# Designing a minibinder for a Bacillus AbrB family regulator

The target is an AbrB family transcriptional regulator from Bacillus.

Target sequence: MREKPVIQPFSEKREDQVRLTKVGGSIVITFHGEPIFFFPNQEAFEEYKKLTADAIRRKVGIIA

Starting binder sequence: SRLARKFIRAYETWARSGVPTREELEIIIEVLSRSPNPRYRRLARKLRRFANGQATREELEEFYQDYRDALQALYREFLRRNQ

Every structure and binding outcome described here is computed rather than measured.

## Variant 1

Problem: The binder receives R22E, L25A, R57Q and Y64F. On the target, its R22 meets F38, L25 grazes S26 and V28, and R57 contacts F10 and E12. Its Y64 covers target I29 and F31 through G33, hydrogen-bonding to the F31 backbone. In which direction do these replacements push binding?

Solution: Sharply downward, the prediction says, so the starting sequence remains the working design. No reliable complex emerges. Losing the arginines or the tyrosine hydroxyl may matter, but their effects cannot be separated.

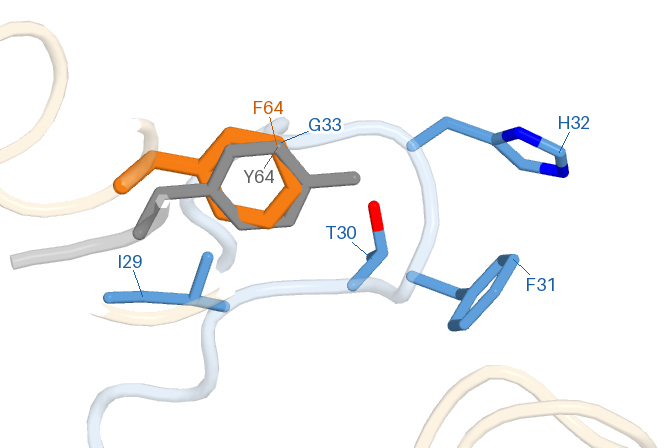
Y64F, with the old side chain gray, the new one orange, and target I29 through G33 blue. Throughout, dashed lines are the polar contacts of just the one model drawn; the text goes by what most predictions agree on, which may be fewer bonds.

## Variant 2

Problem: Binder Y11 brushes target F31, A55 has a backbone hydrogen bond with target Q17, L60 rests against target F10, I27, I29 and P35, and Y64 covers the target's F31 region. Rank Y11L, A55E, L60M and Y64M together against the working design: which binds more strongly?

Solution: The working design, by a wide predicted margin. The variant cannot be placed with confidence, perhaps because several contact points change at once.

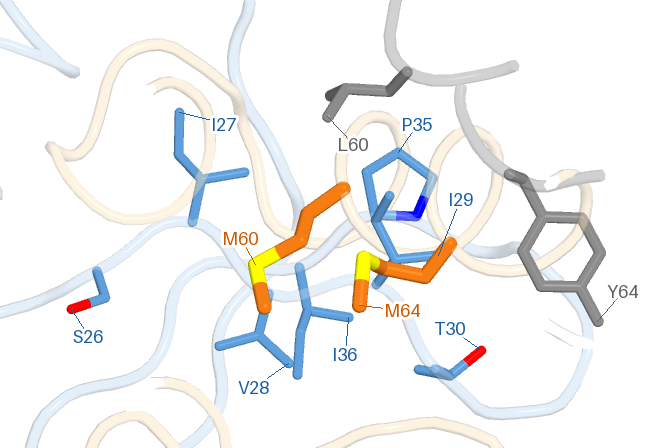
Y64M and L60M, overlaid on the earlier pose, near target I27, I29 and P35.

## Variant 3

Problem: G53, in a binder loop, lightly touches target Q17, T21 and I27. Does the binder bind better with G53L?

Solution: No, it is predicted to bind far worse, with no dependable docking arrangement. Leucine may crowd the target or disfavor a backbone turn that glycine makes easily.

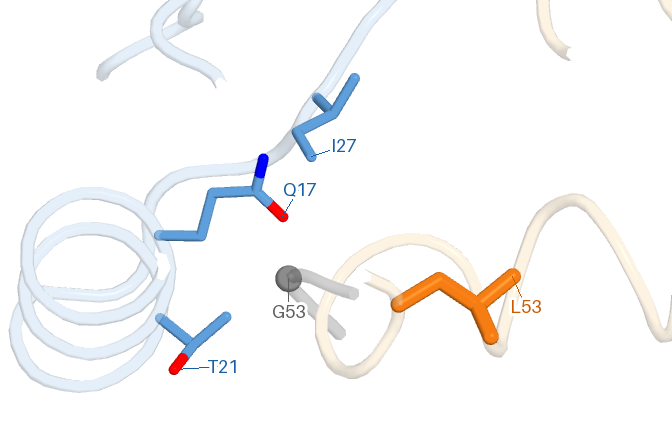
G53L, overlaid on the earlier pose, beside target Q17, T21 and I27.

## Variant 4

Problem: In the same loop, A55 shares a backbone hydrogen bond with target Q17. Which way does A55L push binding?

Solution: Steeply downward in the model, leaving the binder's placement uncertain. Leucine has the same backbone groups as alanine, so its bulk is the likelier difficulty.

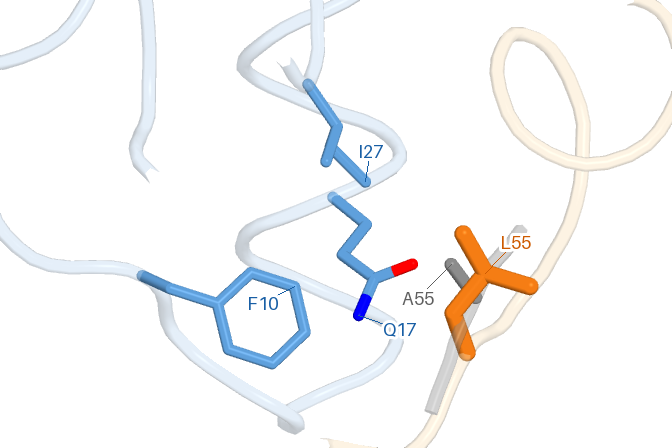
A55L beside target F10, Q17 and I27.

## Variant 5

Problem: This variant combines V19I, N52Q, G53N and R68L. Binder V19 leans on target I36, while N52, G53 and R68 skim the target near T21, Q17 and F31, respectively. Which binds more strongly, the variant or the working design?

Solution: The working design is predicted to be far stronger. The variant yields no trustworthy complex. Loss of G53 is a plausible cause, given variant 3, though the other replacements may contribute.

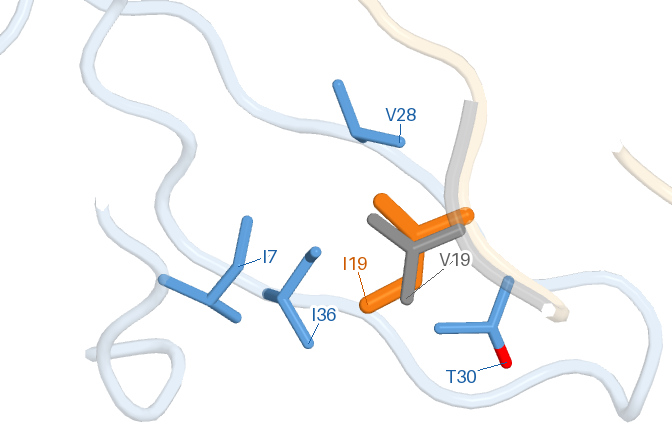
V19I, overlaid on the earlier pose, with target I7, V28, T30 and I36.

## Variant 6

Problem: Binder Q54 and A55 make backbone hydrogen bonds with target Q17. In helix 4, R57 meets target F10 and E12, and L60 sits in the neighboring hydrophobic patch. Is binding better with Q54S, A55W, R57F and L60N?

Solution: No, the computed result is much worse, and the binding geometry is unresolved. Tryptophan may overfill position 55, and polar asparagine probably suits the patch poorly.

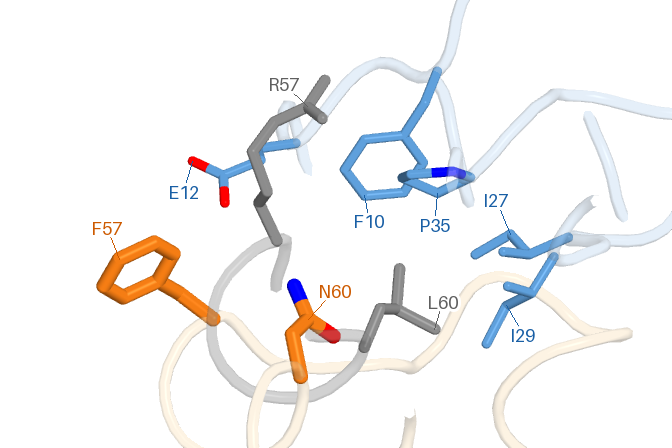
R57F and L60N, overlaid on the earlier pose, near target F10, E12, I29 and P35.

## Variant 7

Problem: Binder L60 nestles against target F10, I27, I29 and P35. In which direction does L60I push binding?

Solution: Upward, by prediction, and L60I enters the working design. Isoleucine keeps those contacts except I27, while binder A55 now reaches target F10 and binder R57 reaches target P35. Branching closer to the backbone may let the neighbors settle against the target without sacrificing hydrophobic volume.

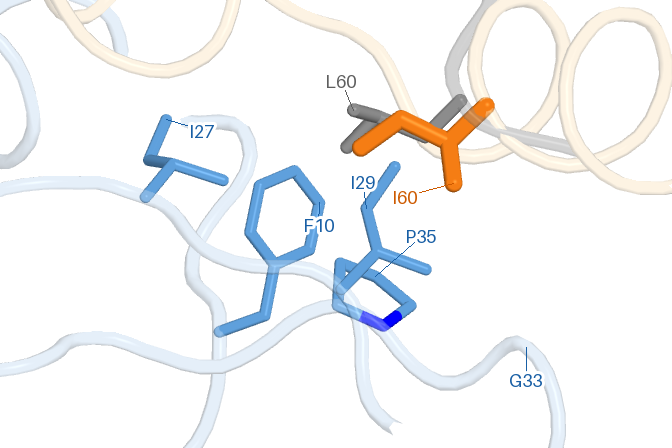
L60I among target F10, I27, I29 and P35.

## Variant 8

Problem: L47, in binder helix 3, only grazes target I29. Rank L47Y against the working design: which binds more strongly?

Solution: The working design has the stronger predicted binding and stays. The tyrosine lies against target I29 and hydrogen-bonds to the I27 and I29 backbone, but binder A55 loses target F10. That loss may offset the gains, although the contacts do not clearly explain the decline.

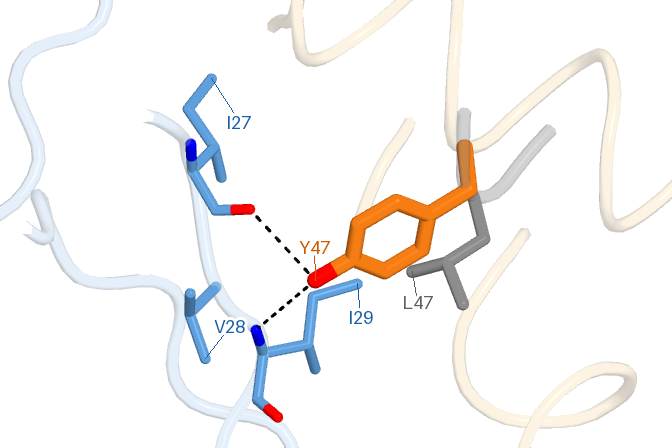
L47Y beside target I27, V28 and I29.

## Variant 9

Problem: Binder A15 rests on target F31, P20 brushes target I29 and F38, L47 grazes target I29, and Q54 has a backbone hydrogen bond with target Q17. Does the binder bind better with A15R, P20M, L47Y and Q54D?

Solution: Yes, modelled binding improves, and all four are carried forward. R15 and D54 preserve the earlier contacts, M20 remains peripheral, and Y47 again bonds to the target backbone. Binder R22 gains a hydrogen bond to the target G25 backbone, while V19 leaves target I36. Since L47Y alone fares worse, the gain appears to need at least one of its companions.

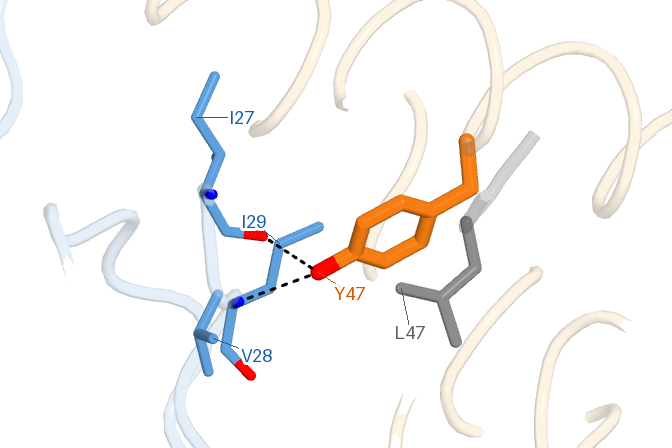
L47Y with target I27, V28 and I29.

## Variant 10

Problem: R68, in binder helix 4, has no lasting contact with the target. Which way does R68K push binding?

Solution: Nowhere; predicted binding stays about level, and R68 is kept. Lysine reaches target F31, but this contact seems to add little.

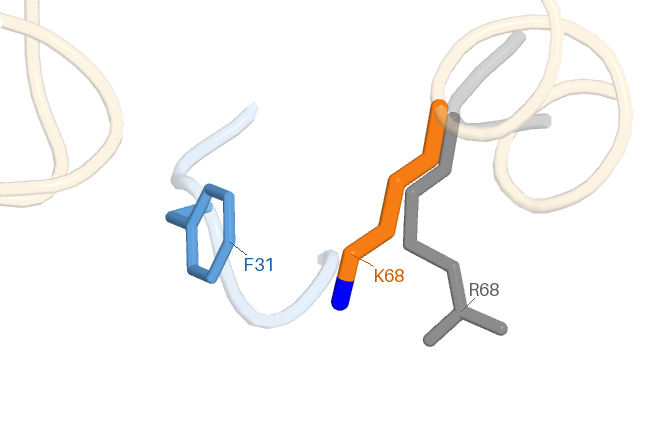
R68K near target F31.

## Variant 11

Problem: A51, in binder helix 3, just reaches target T21. Between A51V and the working design, which binds more strongly?

Solution: Neither; they look equivalent in the prediction, so A51 stays. Valine gains a backbone hydrogen bond with target T21. The position apparently has room for a slightly larger nonpolar side chain.

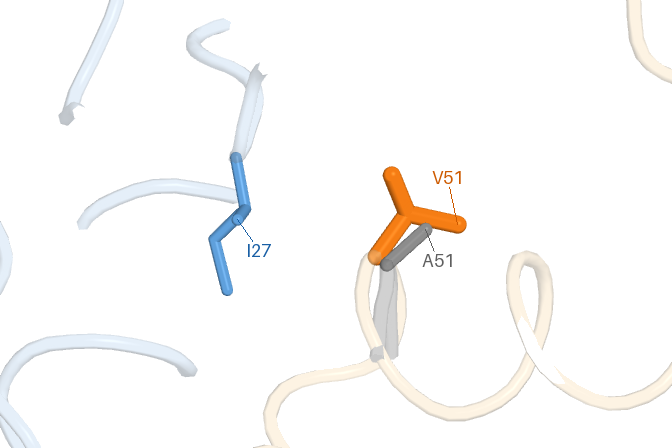
A51V near target I27.

## Variant 12

Problem: Binder G18 pairs backbone to backbone with target F31, F50 skims target Q17 and I27, F63 rests on target I29, and Y64 covers the target's F31 region. Is binding better with G18V, F50M, F63M and Y64Q?

Solution: No, it is predicted to be worse. V18 keeps the backbone bond and both methionines meet target I29, but Q64 retains only target G33. Binder R68 gains contacts with target F31 and H32, while R57 loses its backbone bond with target E12 and its salt bridge with target E34. The losses along helix 4 may outweigh the gains.

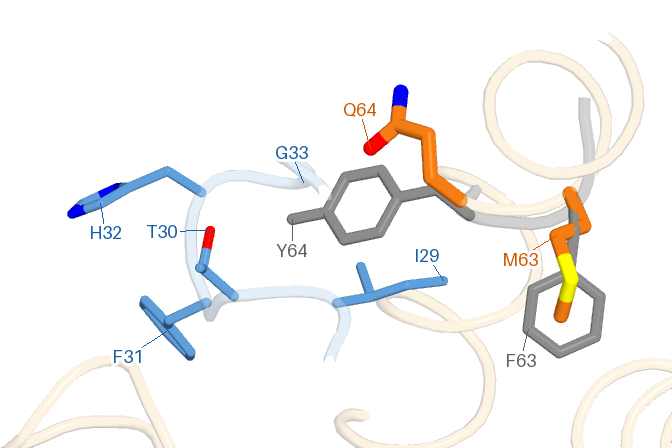
Y64Q and F63M beside target I29 through G33.

## Variant 13

Problem: The replacements are L25Q, F50Y, N52D and Y67F. Binder L25 brushes target S26 and I27, F50 skims target Q17 and I27, N52 grazes target V18, and Y67 makes no consistent contact. In which direction does binding move?

Solution: Upward in the prediction, and all four join the working design. Q25 hydrogen-bonds to target S26 and the I27 backbone, while the other new residues make little or no contact. Binder A51 now pairs backbone to backbone with target I27, as binder R22 and Y47 give up their bonds to the target backbone. Glutamine's amide plausibly suits the polar groups of this strand, but no variant isolates it.

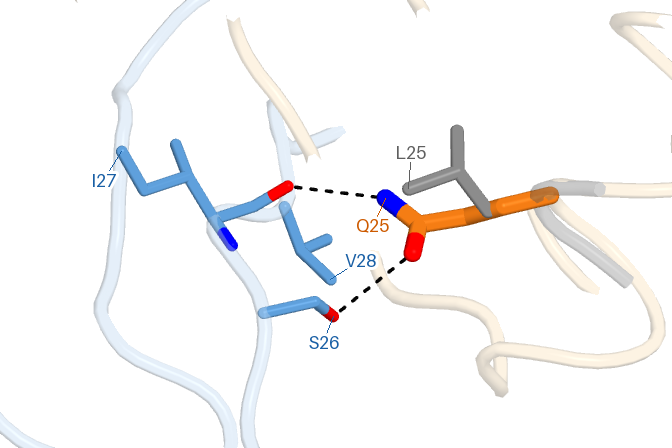
L25Q beside target S26, I27 and V28.

## Variant 14

Problem: Binder R15 meets target F31, I60 sits against target F10, I29 and P35, and F63 and Y64 also touch target I29. Rank R15K, I60R, F63Y and Y64W together against the working design: which is stronger?

Solution: The working design, by a large computed margin. No convincing complex forms. Placing arginine's charge in a hydrophobic patch is a likely cost, and the larger aromatics may add crowding.

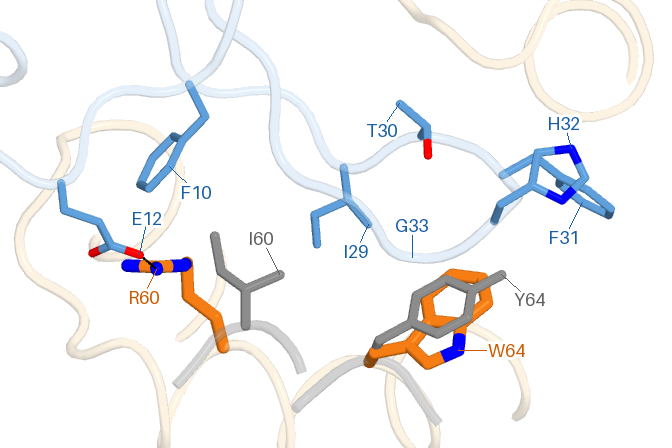
Y64W and I60R near target F10, E12, I29 and F31.

## Variant 15

Problem: Binder M20 lightly touches target V28 and F38, D52 grazes target T21, and T56 and E58 skim the target around E12. Does the binder bind better with M20F, D52S, T56Y and E58K?

Solution: No, binding is expected to be far worse. The new residues remain marginal. Binder R22 bonds to the target G24 backbone, and target F10 gains binder A55 but loses binder I60. Helix 4 may be seated less well, though the contacts hardly explain so large a drop.

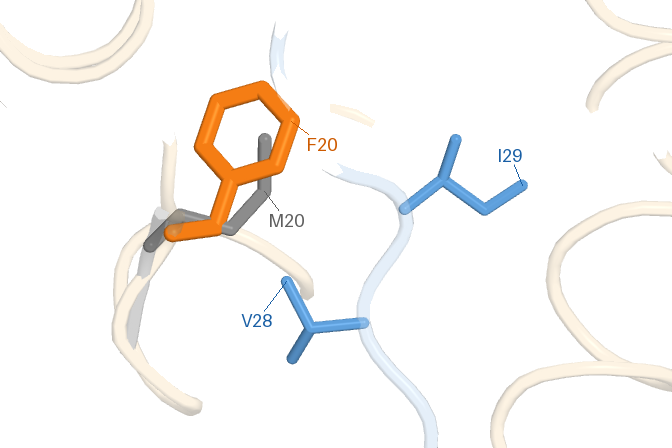
M20F near target V28 and I29.

## Variant 16

Problem: Binder Y47 lies on target I29, A51 bonds to the target I27 backbone, D52 brushes target T21, and Y64 covers the target's F31 region. Where do Y47F, A51V, D52Y and Y64L push binding?

Solution: Nowhere much in the model, and the working design stands. F47, V51 and Y52 preserve the earlier contacts, while L64 keeps only target G33. New hydrogen bonds to the target backbone may compensate: binder R68 reaches F31, and binder R22 reaches G24 and G25.

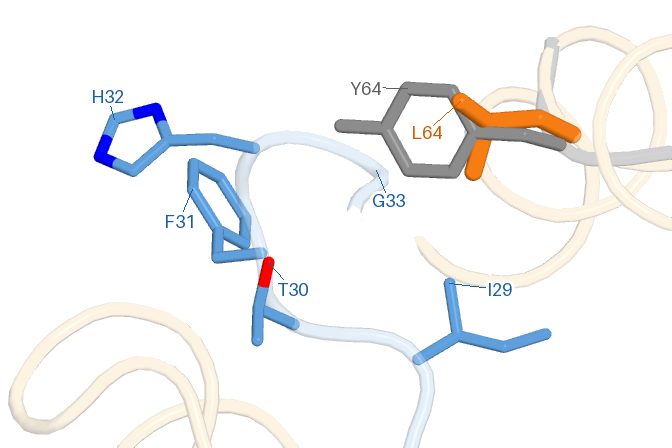
Y64L beside target I29 through G33.

## Variant 17

Problem: Binder R15 leans on target F31, while binder I28, Q72 and E77 have no stable target contacts. Which binds more strongly, the working design or a variant with R15E, I28V, Q72E and E77Q?

Solution: Neither; the predictions are about equal, and nothing is carried forward. E15 still meets target F31, suggesting that this contact uses the side chain's carbon atoms regardless of charge.

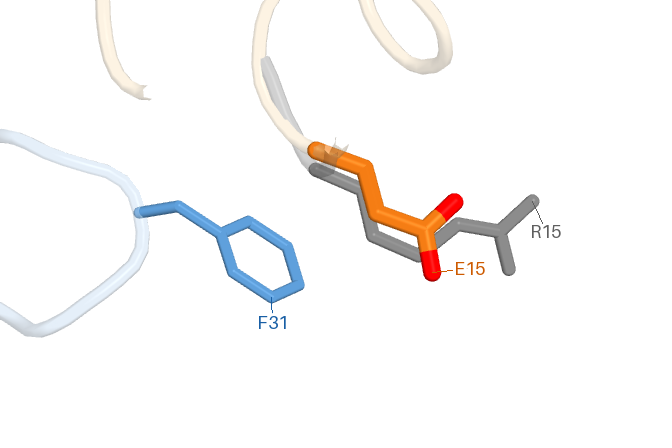
R15E beside target F31.

## Variant 18

Problem: Binder R22 grazes target S26, and Q25 bonds to target S26 and I27. Binder R57 engages target F10, E12, E34 and P35, and I60 meets target F10, I29 and P35. Is binding better with R22K, Q25N, R57Y and I60V?

Solution: No, it is predicted to be far worse. N25 loses the hydrogen bonds, Y57 loses the salt bridge to target E34, and V60 loses target F10. Shorter side chains and the missing charge probably cost more than new contacts from binder K22 and A55 recover.

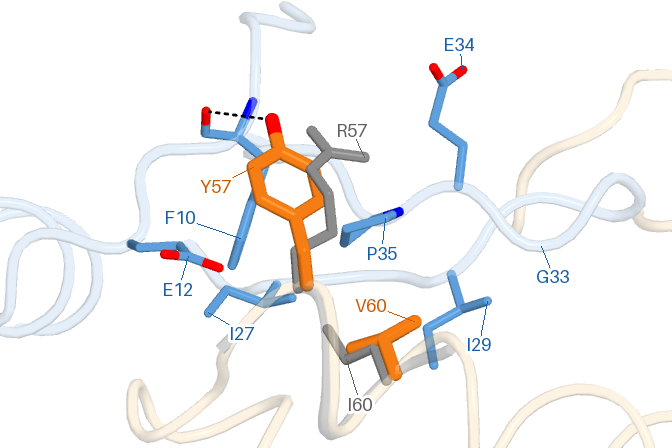
R57Y and I60V among target F10, E12, I29, E34 and P35.

## Variant 19

Problem: Binder G18, A51 and D54 make backbone hydrogen bonds with target F31, I27 and Q17, respectively, and Y50 brushes target I27. In which direction do G18E, Y50K, A51K and D54S push binding?

Solution: Strongly downward, by prediction. S54 keeps its bond and K50 meets target T21, but E18 and K51 make no lasting contact. Binder Q25 loses its bond to target I27, and Y47 leaves target I29. Long, charged side chains may prevent the close approach that backbone pairing needs.

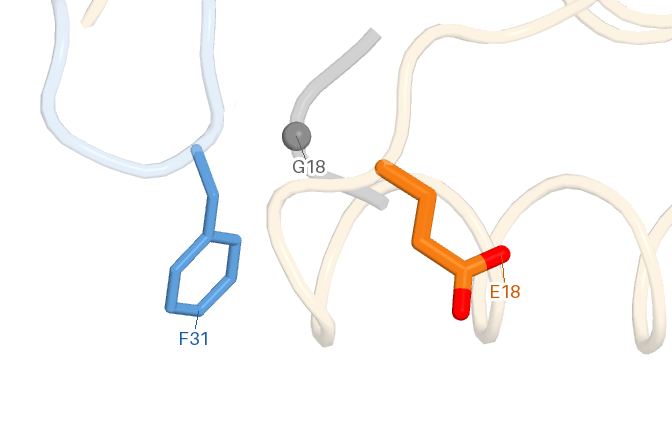
G18E near target F31.

## What the predictions favor

The best design is variant 13, which has a confidently modelled interface and is predicted to bind far better than the start. It carries A15R, P20M, L25Q, L47Y, F50Y, N52D, Q54D, L60I and Y67F.

Final binder sequence: SRLARKFIRAYETWRRSGVMTREEQEIIIEVLSRSPNPRYRRLARKYRRYADGDATREEIEEFYQDFRDALQALYREFLRRNQ

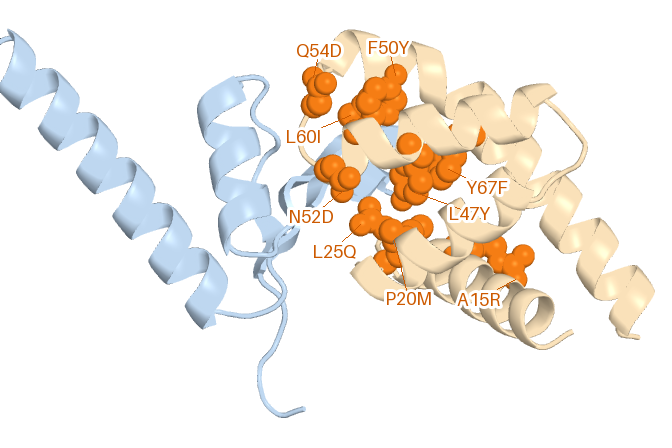
The final complex, with the target pale blue, the binder pale orange, and side chains that differ from the start as orange spheres.

The predictions favor hydrophobic cover for target F10, I29 and P35. Isoleucine at binder position 60 is the only replacement that helps on its own, and aromatic residues at 47 and 63 complete the packing on target I29. Arginine at 57 adds both packing and a salt bridge to target E34. Binder W14, R15 and Y64 surround target F31, although glutamate at 15 and leucine at 64 are tolerated in the combinations tried.

They also favor hydrogen bonds along the target backbone: binder Q25 and A51 to target I27, W14 to target I29, and G18 and Y64 to target F31. This suggests keeping glutamine's reach at 25, glycine at 18, and alanine or valine at 51.

The clearest thing to avoid is bulk at binder G53 and A55, in the loop beside target Q17. With less certainty, because the replacements come in groups, the predictions also disfavor polar, charged or smaller residues at 60, loss of arginine at 57, and long, charged side chains at 18 and 51.